Student: A phenylalanine at the end of a strand, just before a glycine, stands out in this site on the molybdopterin synthase sulfur carrier subunit of an unclassified Flavihumibacter. The binder is an antibody Fv.

Target: MNEQELQIQVFGQLTEVIGKTNINLPYTGTTGQFKTALLQAYPALANNRFVIAVDKQVLQEDGVILPGAKIALLPPFSGG

Starting Fv: VH: EVQLLESGPELVRLGASVKVSCKASGYTEDLREVYWVKQSHGKSLEWIGYITIELPMKSYNQKFKGKATLTVDKSSSTAFMHLNSLTSEDSAVYYCARLAEDDEDGTLGFYWGQGTSVTVSS VL: DIVMTQAAPSVPVTPGESVSISCRSSKSLYNHGKTAVTYWFLQRPGQSPQLLIYRVSNRASGVPDRFSGSGSGTAFTLRISKVEAEDVGVYYCMQDFEHRITFGGGTKLDVK

In silico complex, binder last:
């Protein structure tokens, strides 16, 4: 069975850090696993703050990522 | 080619409100995010805030909390900035801007609207 | 907030000469693995700003080779080799470290 990929939209200054508005990573089932894979693929994000949204919901704690989920990397928002 | 179109010049009274719009112009992909910037006559640029179209997520420069309100219309991919309780200090040119990849070579760009002049009169 | 300082409000130049415009930040923008997110914009008289340089040193699409950017930490430089008459305007640096955007005060290129 082939590995499914996550499609990730990148916003704000993170677009500048990554150099792209959209990226792909192999599927991971939790936000923790996703963040680990993300930092391995894009080390320039180390020490940058960012927010992960899954299906238009900002996740504060380690959460579940279902196959087909829409992922966004967002800059920190005001009030945070 | 990425282009932004803002609403036209505004002459408004002290204490009134104004709403500035920003949308993609010509053939472009829909807006995903917008930065708003103020430039008072003869002065530097000031960041007002940022909004994403979809979620939306908002960020404000602390100086503009209470003065500016950012909103979107998802169906038209249009971003709006509402300025309230206008004073002479609010007279300025207001820009919207966005990050995008150039369609042809993929280089990252920071694209600005033409600016909206707001003049607050007594 | 990170203050971006362009110490020279104006720089006189003769067409054909080279010039450097400086910008300093009040905190390191490229420290401990963080990527510096700095931009240079040109605002010609009566026009919107236009992007020249992103990510410290990358030229935006369509920007001539005579424009180059460099720097790290707290010190950033825009260099214009062989200035042309069309290069007149105000040059702004900008930073977006952790989404708290600030601009320099601008440096007018005063072409003589």
């Amino acid at each position: 069975m082939n590995e499914q990929e996550l499609q990730i939209q990148v916003f704000g200054q993170l677009t500048e850090v990554i150099g792209k508005t959209n990226i792909n990573l192999p599927y991971t089932g939790t936000t923790g696993q996703f963040k680990t894979a993300l930092l391995q693929a894009y080390p320039a994000l180390a020490n940058n703050r960012f927010v992960i949204a899954v299906d238009k919901q900002v996740l504060q704690e380690d959460g579940v990522i279902l196959p087909g989920a829409k992922i966004a990397l967002l800059p920190p928002f005001s009030g945070g | 080619e990425v282009q932004l179109l803002e609403s036209g010049p505004e002459l408004v009274r002290l204490g009134a409100s104004v709403k500035v719009s920003c949308k993609a112009s010509g053939y472009t992909e829909d807006l995903r995010e917008v930065y708003w910037v103020k430039q008072s006559h003869g002065k530097s640029l000031e960041w007002i805030g940022y909004i994403t179209i979809e979620l939306p997520m908002k960020s404000y420069n602390q100086k503009f909390k209470g003065k500016a309100t950012l909103t979107v219309d998802k169906s038209s991919s249009t971003a709006f900035m509402h300025l309230n309780s206008l004073t002479s200090e609010d007279s300025a040119v207001y820009y919207c801007a966005r990050l995008a990849e150039d369609d042809e070579d993929g280089t990252l760009g920071f694209y600005w609207g033409q600016g909206t002049s707001v003049t607050v009169s007594s | 907030d990170i203050v971006m300082t362009q110490a020279a409000p104006s720089v006189p130049v003769t067409p054909g000469e080279s010039v450097s415009i400086s910008c300093r930040s009040s905190k390191s923008l490229y420290n401990h693995g963080k990527t510096a997110v700095t931009y240079w914009f040109l605002q010609r008289p009566g026009q919107s700003p236009q992007l020249l340089i992103y990510r410290v040193s990358n030229r935006a699409s369509g920007v001539p080779d005579r424009f180059s950017g460099s720097g790290s930490g707290t010190a950033f430089t825009l260099r214009i080799s062989k200035v042309e008459a069309e290069d007149v305007g105000v040059y702004y640096c900008m930073q977006d470290f952790e989404h708290r955007i600030t601009f320099g005060g601008g440096t007018k290129l005063d072409v003589k």

How should I read the trials?

Tutor: Every structure and binding outcome here comes from a prediction model, with nothing measured experimentally. H: and L: mark the heavy and light chains, each numbered sequentially, while target residues, like that F11, have no prefix. Each trial is compared with the reference, the best design so far.

Student: The first trial is H:L108N+L:Y54F. Both original residues rest against helical E16, and H:L108 also touches T15. What happens?

Tutor: The pair is computed to be strongly unfavorable, leaving no reliable pose. Losing leucine's nonpolar cover or tyrosine's hydroxyl could be responsible.

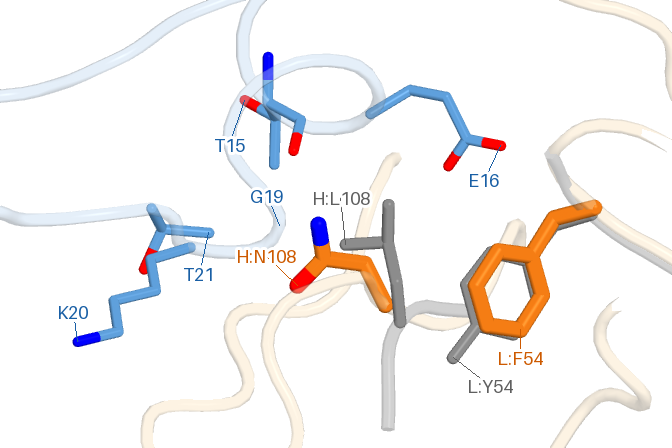
H:L108N+L:Y54F overlaid on the reference pose near T15 and E16, with old side chains gray, new ones orange and target residues blue. Only one of the repeated predictions is pictured each time, with dashes for its possible hydrogen bonds; the text follows the consensus of the predictions, so the two can differ.

Student: What about H:E101W+L:R55N? H:E101 in CDR-H3 touches K20 and hydrogen-bonds to the T21 backbone, while L:R55 bonds to the E16 backbone.

Tutor: This is a far poorer predicted binder, again without a dependable pose. Tryptophan may be too bulky, and asparagine lacks arginine's reach and charge.

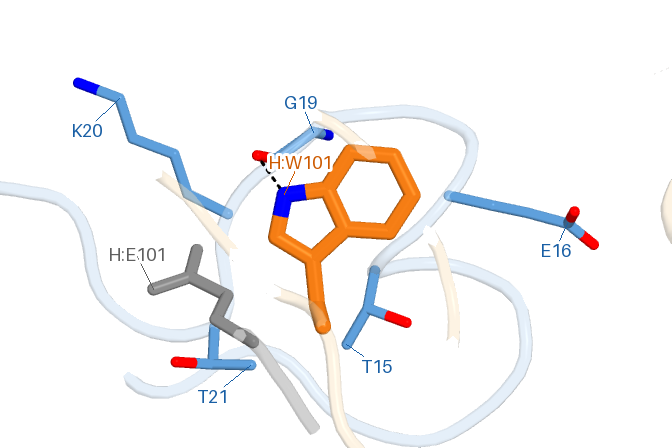
H:E101W beside target residues T15, E16 and G19 through T21.

Student: And H:L55Y+H:D103N? H:L55 in CDR-H2 lies against K56 and L74, and H:D103 has no lasting contact.

Tutor: That is computed to be favorable and becomes the reference. H:Y55 keeps both contacts, adds F11, A53 and A72, and hydrogen-bonds to Q9. Its broad ring probably covers this largely nonpolar strand surface better. H:N103 makes no lasting contact, though removing a charge could contribute.

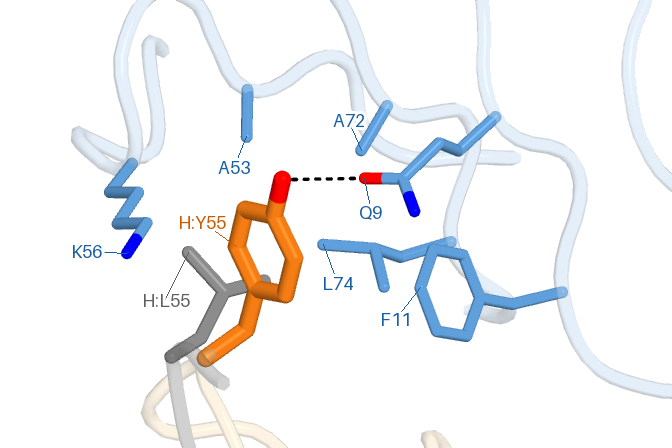
H:L55Y among Q9, F11, A53, K56, A72 and L74.

Student: In H:E33Y+L:D96R, the glutamate touches F11 and bonds to the G12 backbone, and the aspartate touches Q13. How does it fare?

Tutor: It is a poorer predicted binder. H:Y33 preserves those contacts and L:R96 forms a salt bridge with E16, but the pose shifts, and H:Y50 loses P75 and H:M57 loses V58. The larger side chains may disturb the surrounding fit.

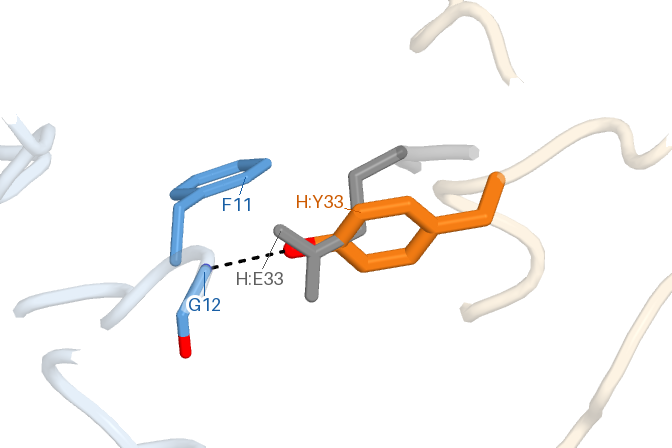
H:E33Y next to F11 and G12.

Student: Suppose we take H:E33D+H:Y55P, changing that same glutamate and the tyrosine spanning the strands?

Tutor: The combination is computed to be unfavorable. H:D33 loses the G12 bond, presumably being too short, and H:P55 retains only A53, K56 and L74. Both appear to sacrifice reach.

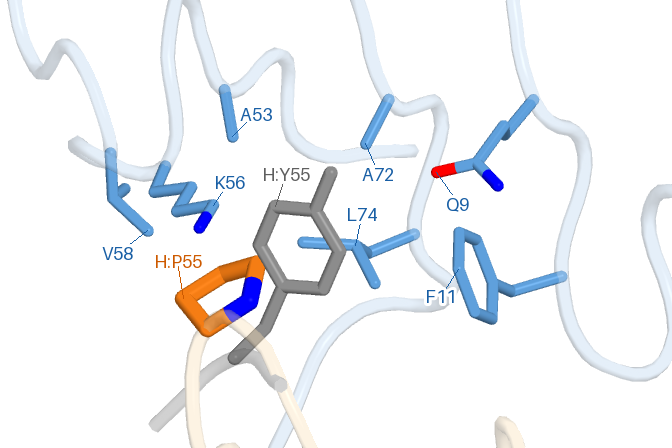
H:Y55P with Q9, F11, A53, K56, A72 and L74.

Student: H:Y55N+L:N31S changes that tyrosine too, along with a CDR-L1 asparagine that grazes N47. What follows?

Tutor: A much poorer predicted binder, with no trustworthy pose. A small polar side chain probably suits the nonpolar patch badly, although the serine's role isn't isolated.

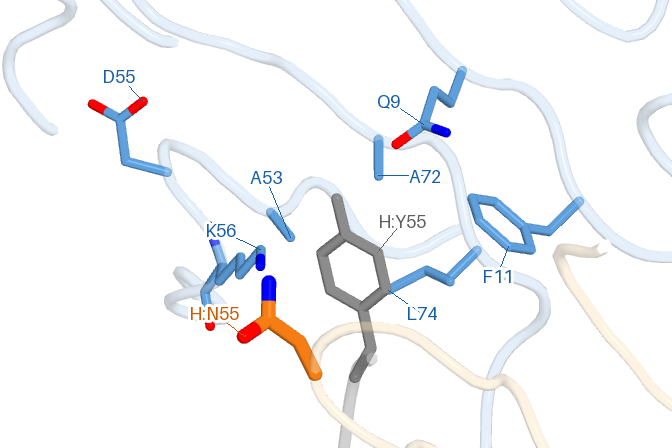
H:Y55N overlaid on the reference pose near F11, A53, K56 and L74.

Student: How about H:Y50V+L:N31S? H:Y50 sits against G12, P75 and F77, and L:N31 again just brushes N47.

Tutor: This is computed to be unfavorable. Neither replacement holds a contact, and a new salt bridge from L:E98 to R49 doesn't compensate. Valine is probably too short to replace the ring.

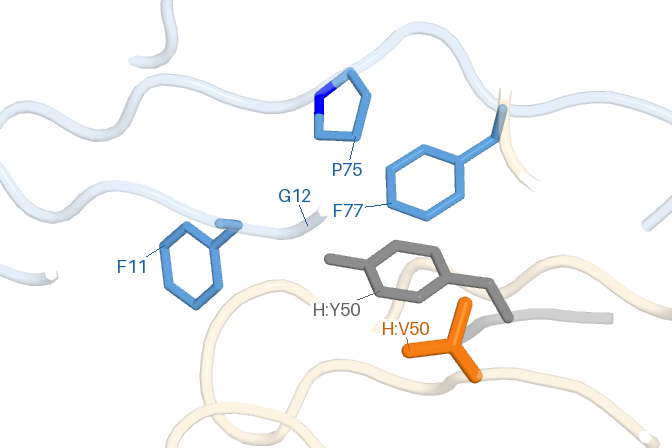
H:Y50V near F11, G12, P75 and F77.

Student: Next is L:Y39H+L:H99N. L:Y39 touches and hydrogen-bonds to E16, and L:H99 in CDR-L3 leans on P75.

Tutor: The result is a better predicted binder, so both mutations enter the reference. The new residues keep those contacts, while H:Y35 gains a bond to E16 and L:R55 one to the V17 backbone. Smaller side chains may let the helix settle differently, but neither mutation can be credited alone.

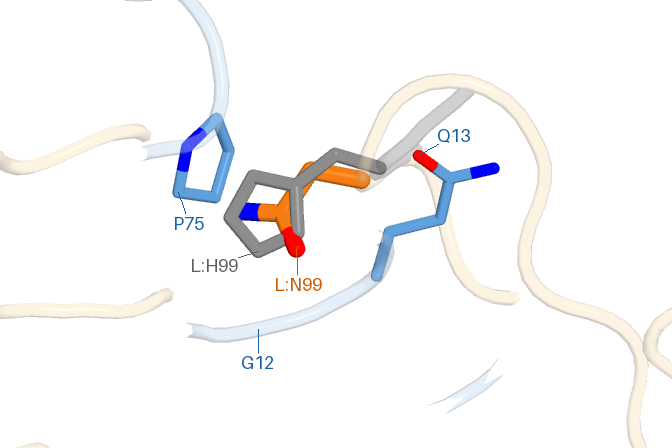
L:H99N beside G12, Q13 and P75.

Student: What of H:E101L+L:N99L? The glutamate still contacts K20 and T21, and the asparagine P75.

Tutor: Predicted binding is essentially unchanged, and the reference stays. H:L101 touches G19 and K20 but loses the T21 bond. L:L99 keeps P75 and bonds to Q13 through its backbone. Gains and losses may cancel.

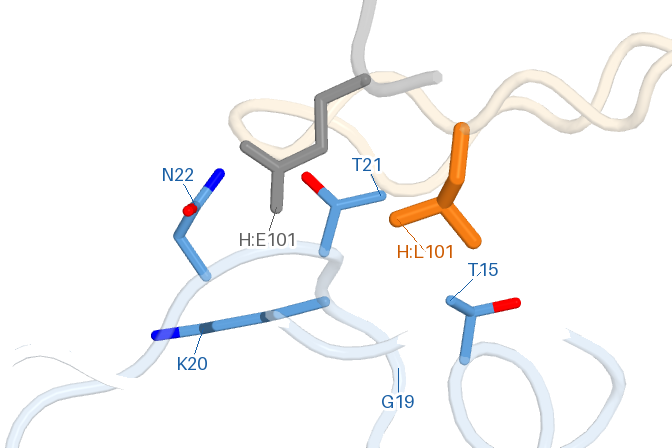
H:E101L near T15, G19, K20, T21 and N22.

Student: Consider H:Y50F+L:R100T. The tyrosine now touches G12 and P75, and the arginine has no persistent target contact.

Tutor: That pair is computed to be highly unfavorable. H:F50 keeps both contacts and adds F11, so its packing doesn't explain the drop. Elsewhere, H:Y35 and L:V37 lose E16. The hydroxyl or the arginine might help organize the binding surface.

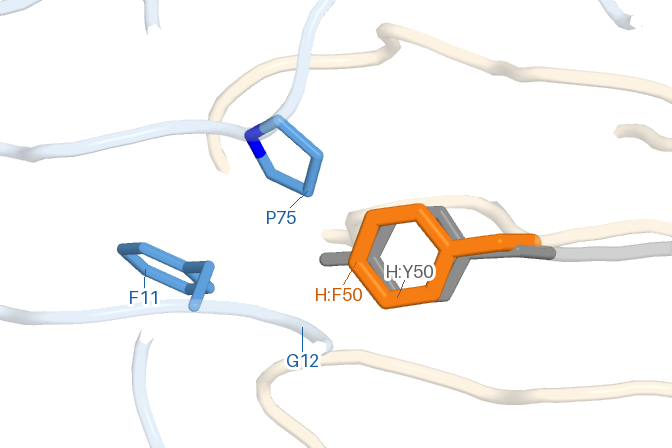
H:Y50F with F11, G12 and P75.

Student: And H:S59V+L:R55K? H:S59 skims S78, while L:R55 lies against E16 and V17 and bonds to the V17 and I18 backbone.

Tutor: It makes a poorer predicted binder. H:V59 still only skims S78, and L:K55 manages just a bond to the E16 backbone. Lysine keeps the charge but probably cannot bridge backbone carbonyls as arginine's forked tip does.

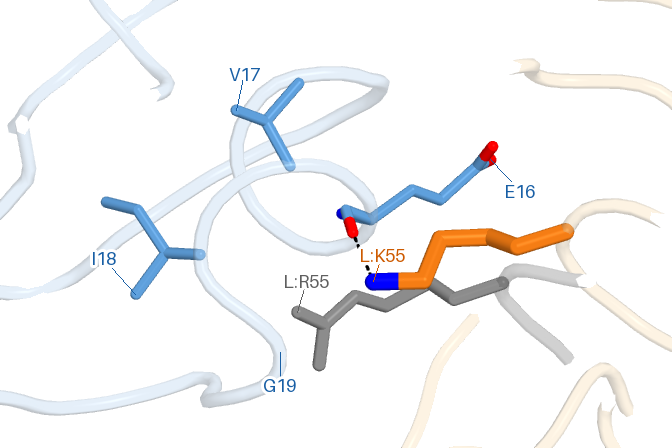
L:R55K alongside E16, V17, I18 and G19.

Student: H:L99R+H:E101L changes two CDR-H3 residues. H:L99 touches G12, T15 and E16, and H:E101 meets K20 and T21. What is predicted?

Tutor: The pair is computed to be favorable and is carried forward. H:R99 bonds to the G12 backbone, touches Q13 and forms a salt bridge with E16. H:L101 spreads over T15, E16 and G19 through T21, and H:N103 now bonds to T21. Since H:E101L also appeared in a neutral pair, the arginine's charge pairing is a plausible driver, though the two may cooperate.

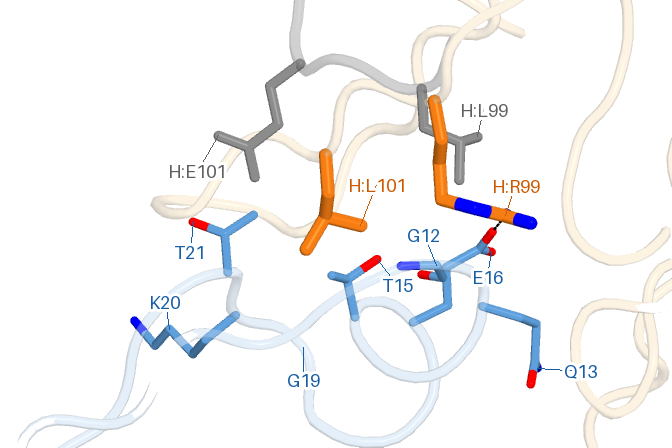
H:L99R+H:E101L near G12, Q13, E16 and T21, with the old binder overlaid on the new pose.

Student: What does H:Y35H+H:N103K do? H:Y35 now only brushes G12 and Q13, while H:N103 hydrogen-bonds to K20 and T21.

Tutor: It yields a far poorer predicted binder. Neither new residue stays in touch with the target. Lysine cannot mimic asparagine's amide and may be repelled by K20, though the histidine could also matter.

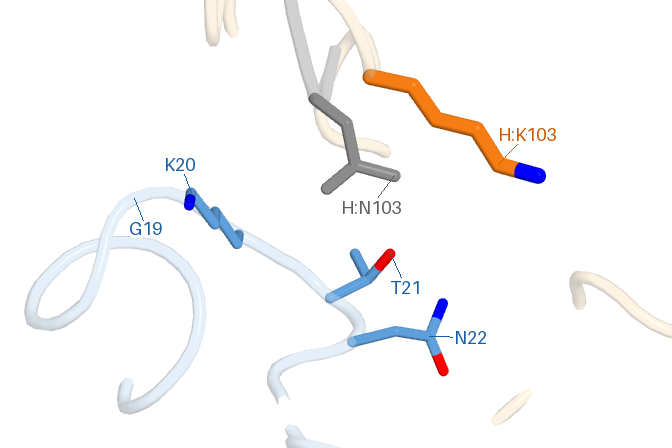
H:N103K near G19, K20, T21 and N22.

Student: How about two prolines, H:T52P+L:N31P? H:T52 touches F11, and L:N31 now makes no regular contact.

Tutor: The change is computed to be about neutral and isn't kept. H:P52 touches L74 instead of F11, perhaps an even trade, and L:P31 stays clear of the target.

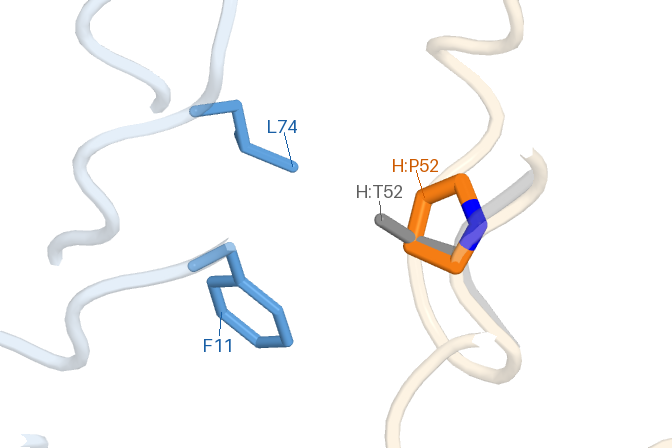
H:T52P with F11 and L74.

Student: And H:L101R+L:H32Y? The leucine covers T15, E16 and G19 through T21, while the histidine has no stable contact at this stage.

Tutor: This is computed to be very unfavorable. H:R101 touches only N22, H:N103 loses its T21 bonds, and L:Y32 reaches N47. A long, positive side chain probably fits poorly beside K20, but the tyrosine may share the blame.

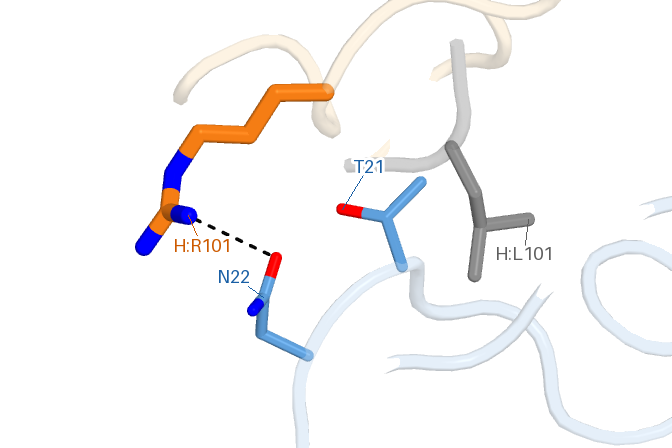
H:L101R near T21 and N22, with the old binder overlaid on the new pose.

Student: Which design comes out best overall?

Tutor: The one carrying H:L55Y+H:D103N, L:Y39H+L:H99N and H:L99R+H:E101L. It is a far better predicted binder than the start, with a confidently modelled interface.

Final Fv: VH: EVQLLESGPELVRLGASVKVSCKASGYTEDLREVYWVKQSHGKSLEWIGYITIEYPMKSYNQKFKGKATLTVDKSSSTAFMHLNSLTSEDSAVYYCARRALDNEDGTLGFYWGQGTSVTVSS VL: DIVMTQAAPSVPVTPGESVSISCRSSKSLYNHGKTAVTHWFLQRPGQSPQLLIYRVSNRASGVPDRFSGSGSGTAFTLRISKVEAEDVGVYYCMQDFENRITFGGGTKLDVK

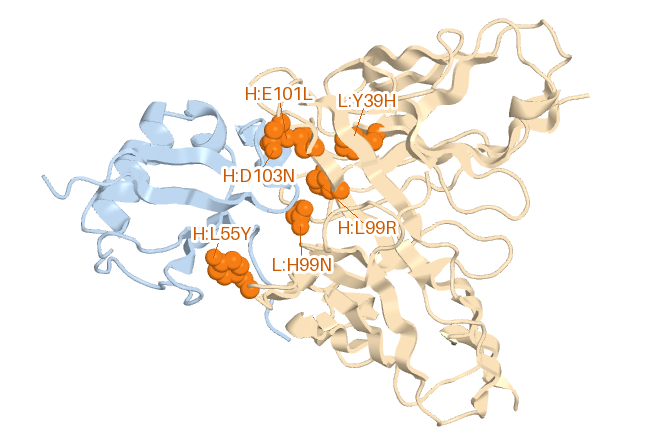
The whole final complex, with the target pale blue, the binder pale orange and side chains differing from the start as orange spheres.

Student: So what does this target want from a binder?

Tutor: The predictions favor a broad aromatic at H:55 over F11, A53, A72 and L74, tyrosine at H:50 against G12 and P75, and glutamate at H:33 reaching the G12 backbone. Around E16, they favor arginines at H:99 and L:55, with leucine at H:108. Along the G19 to T21 loop, they favor leucine at H:101 and a hydrogen-bonding asparagine at H:103. The smaller pair L:H39 and L:N99 is also preferred.

They disfavor small residues at H:50 and H:55, very bulky or positive ones beside K20, and even conservative swaps at H:50 and L:55. Because the mutations come in pairs, each preference is an inference, and a new salt bridge is no guarantee when the surrounding fit suffers.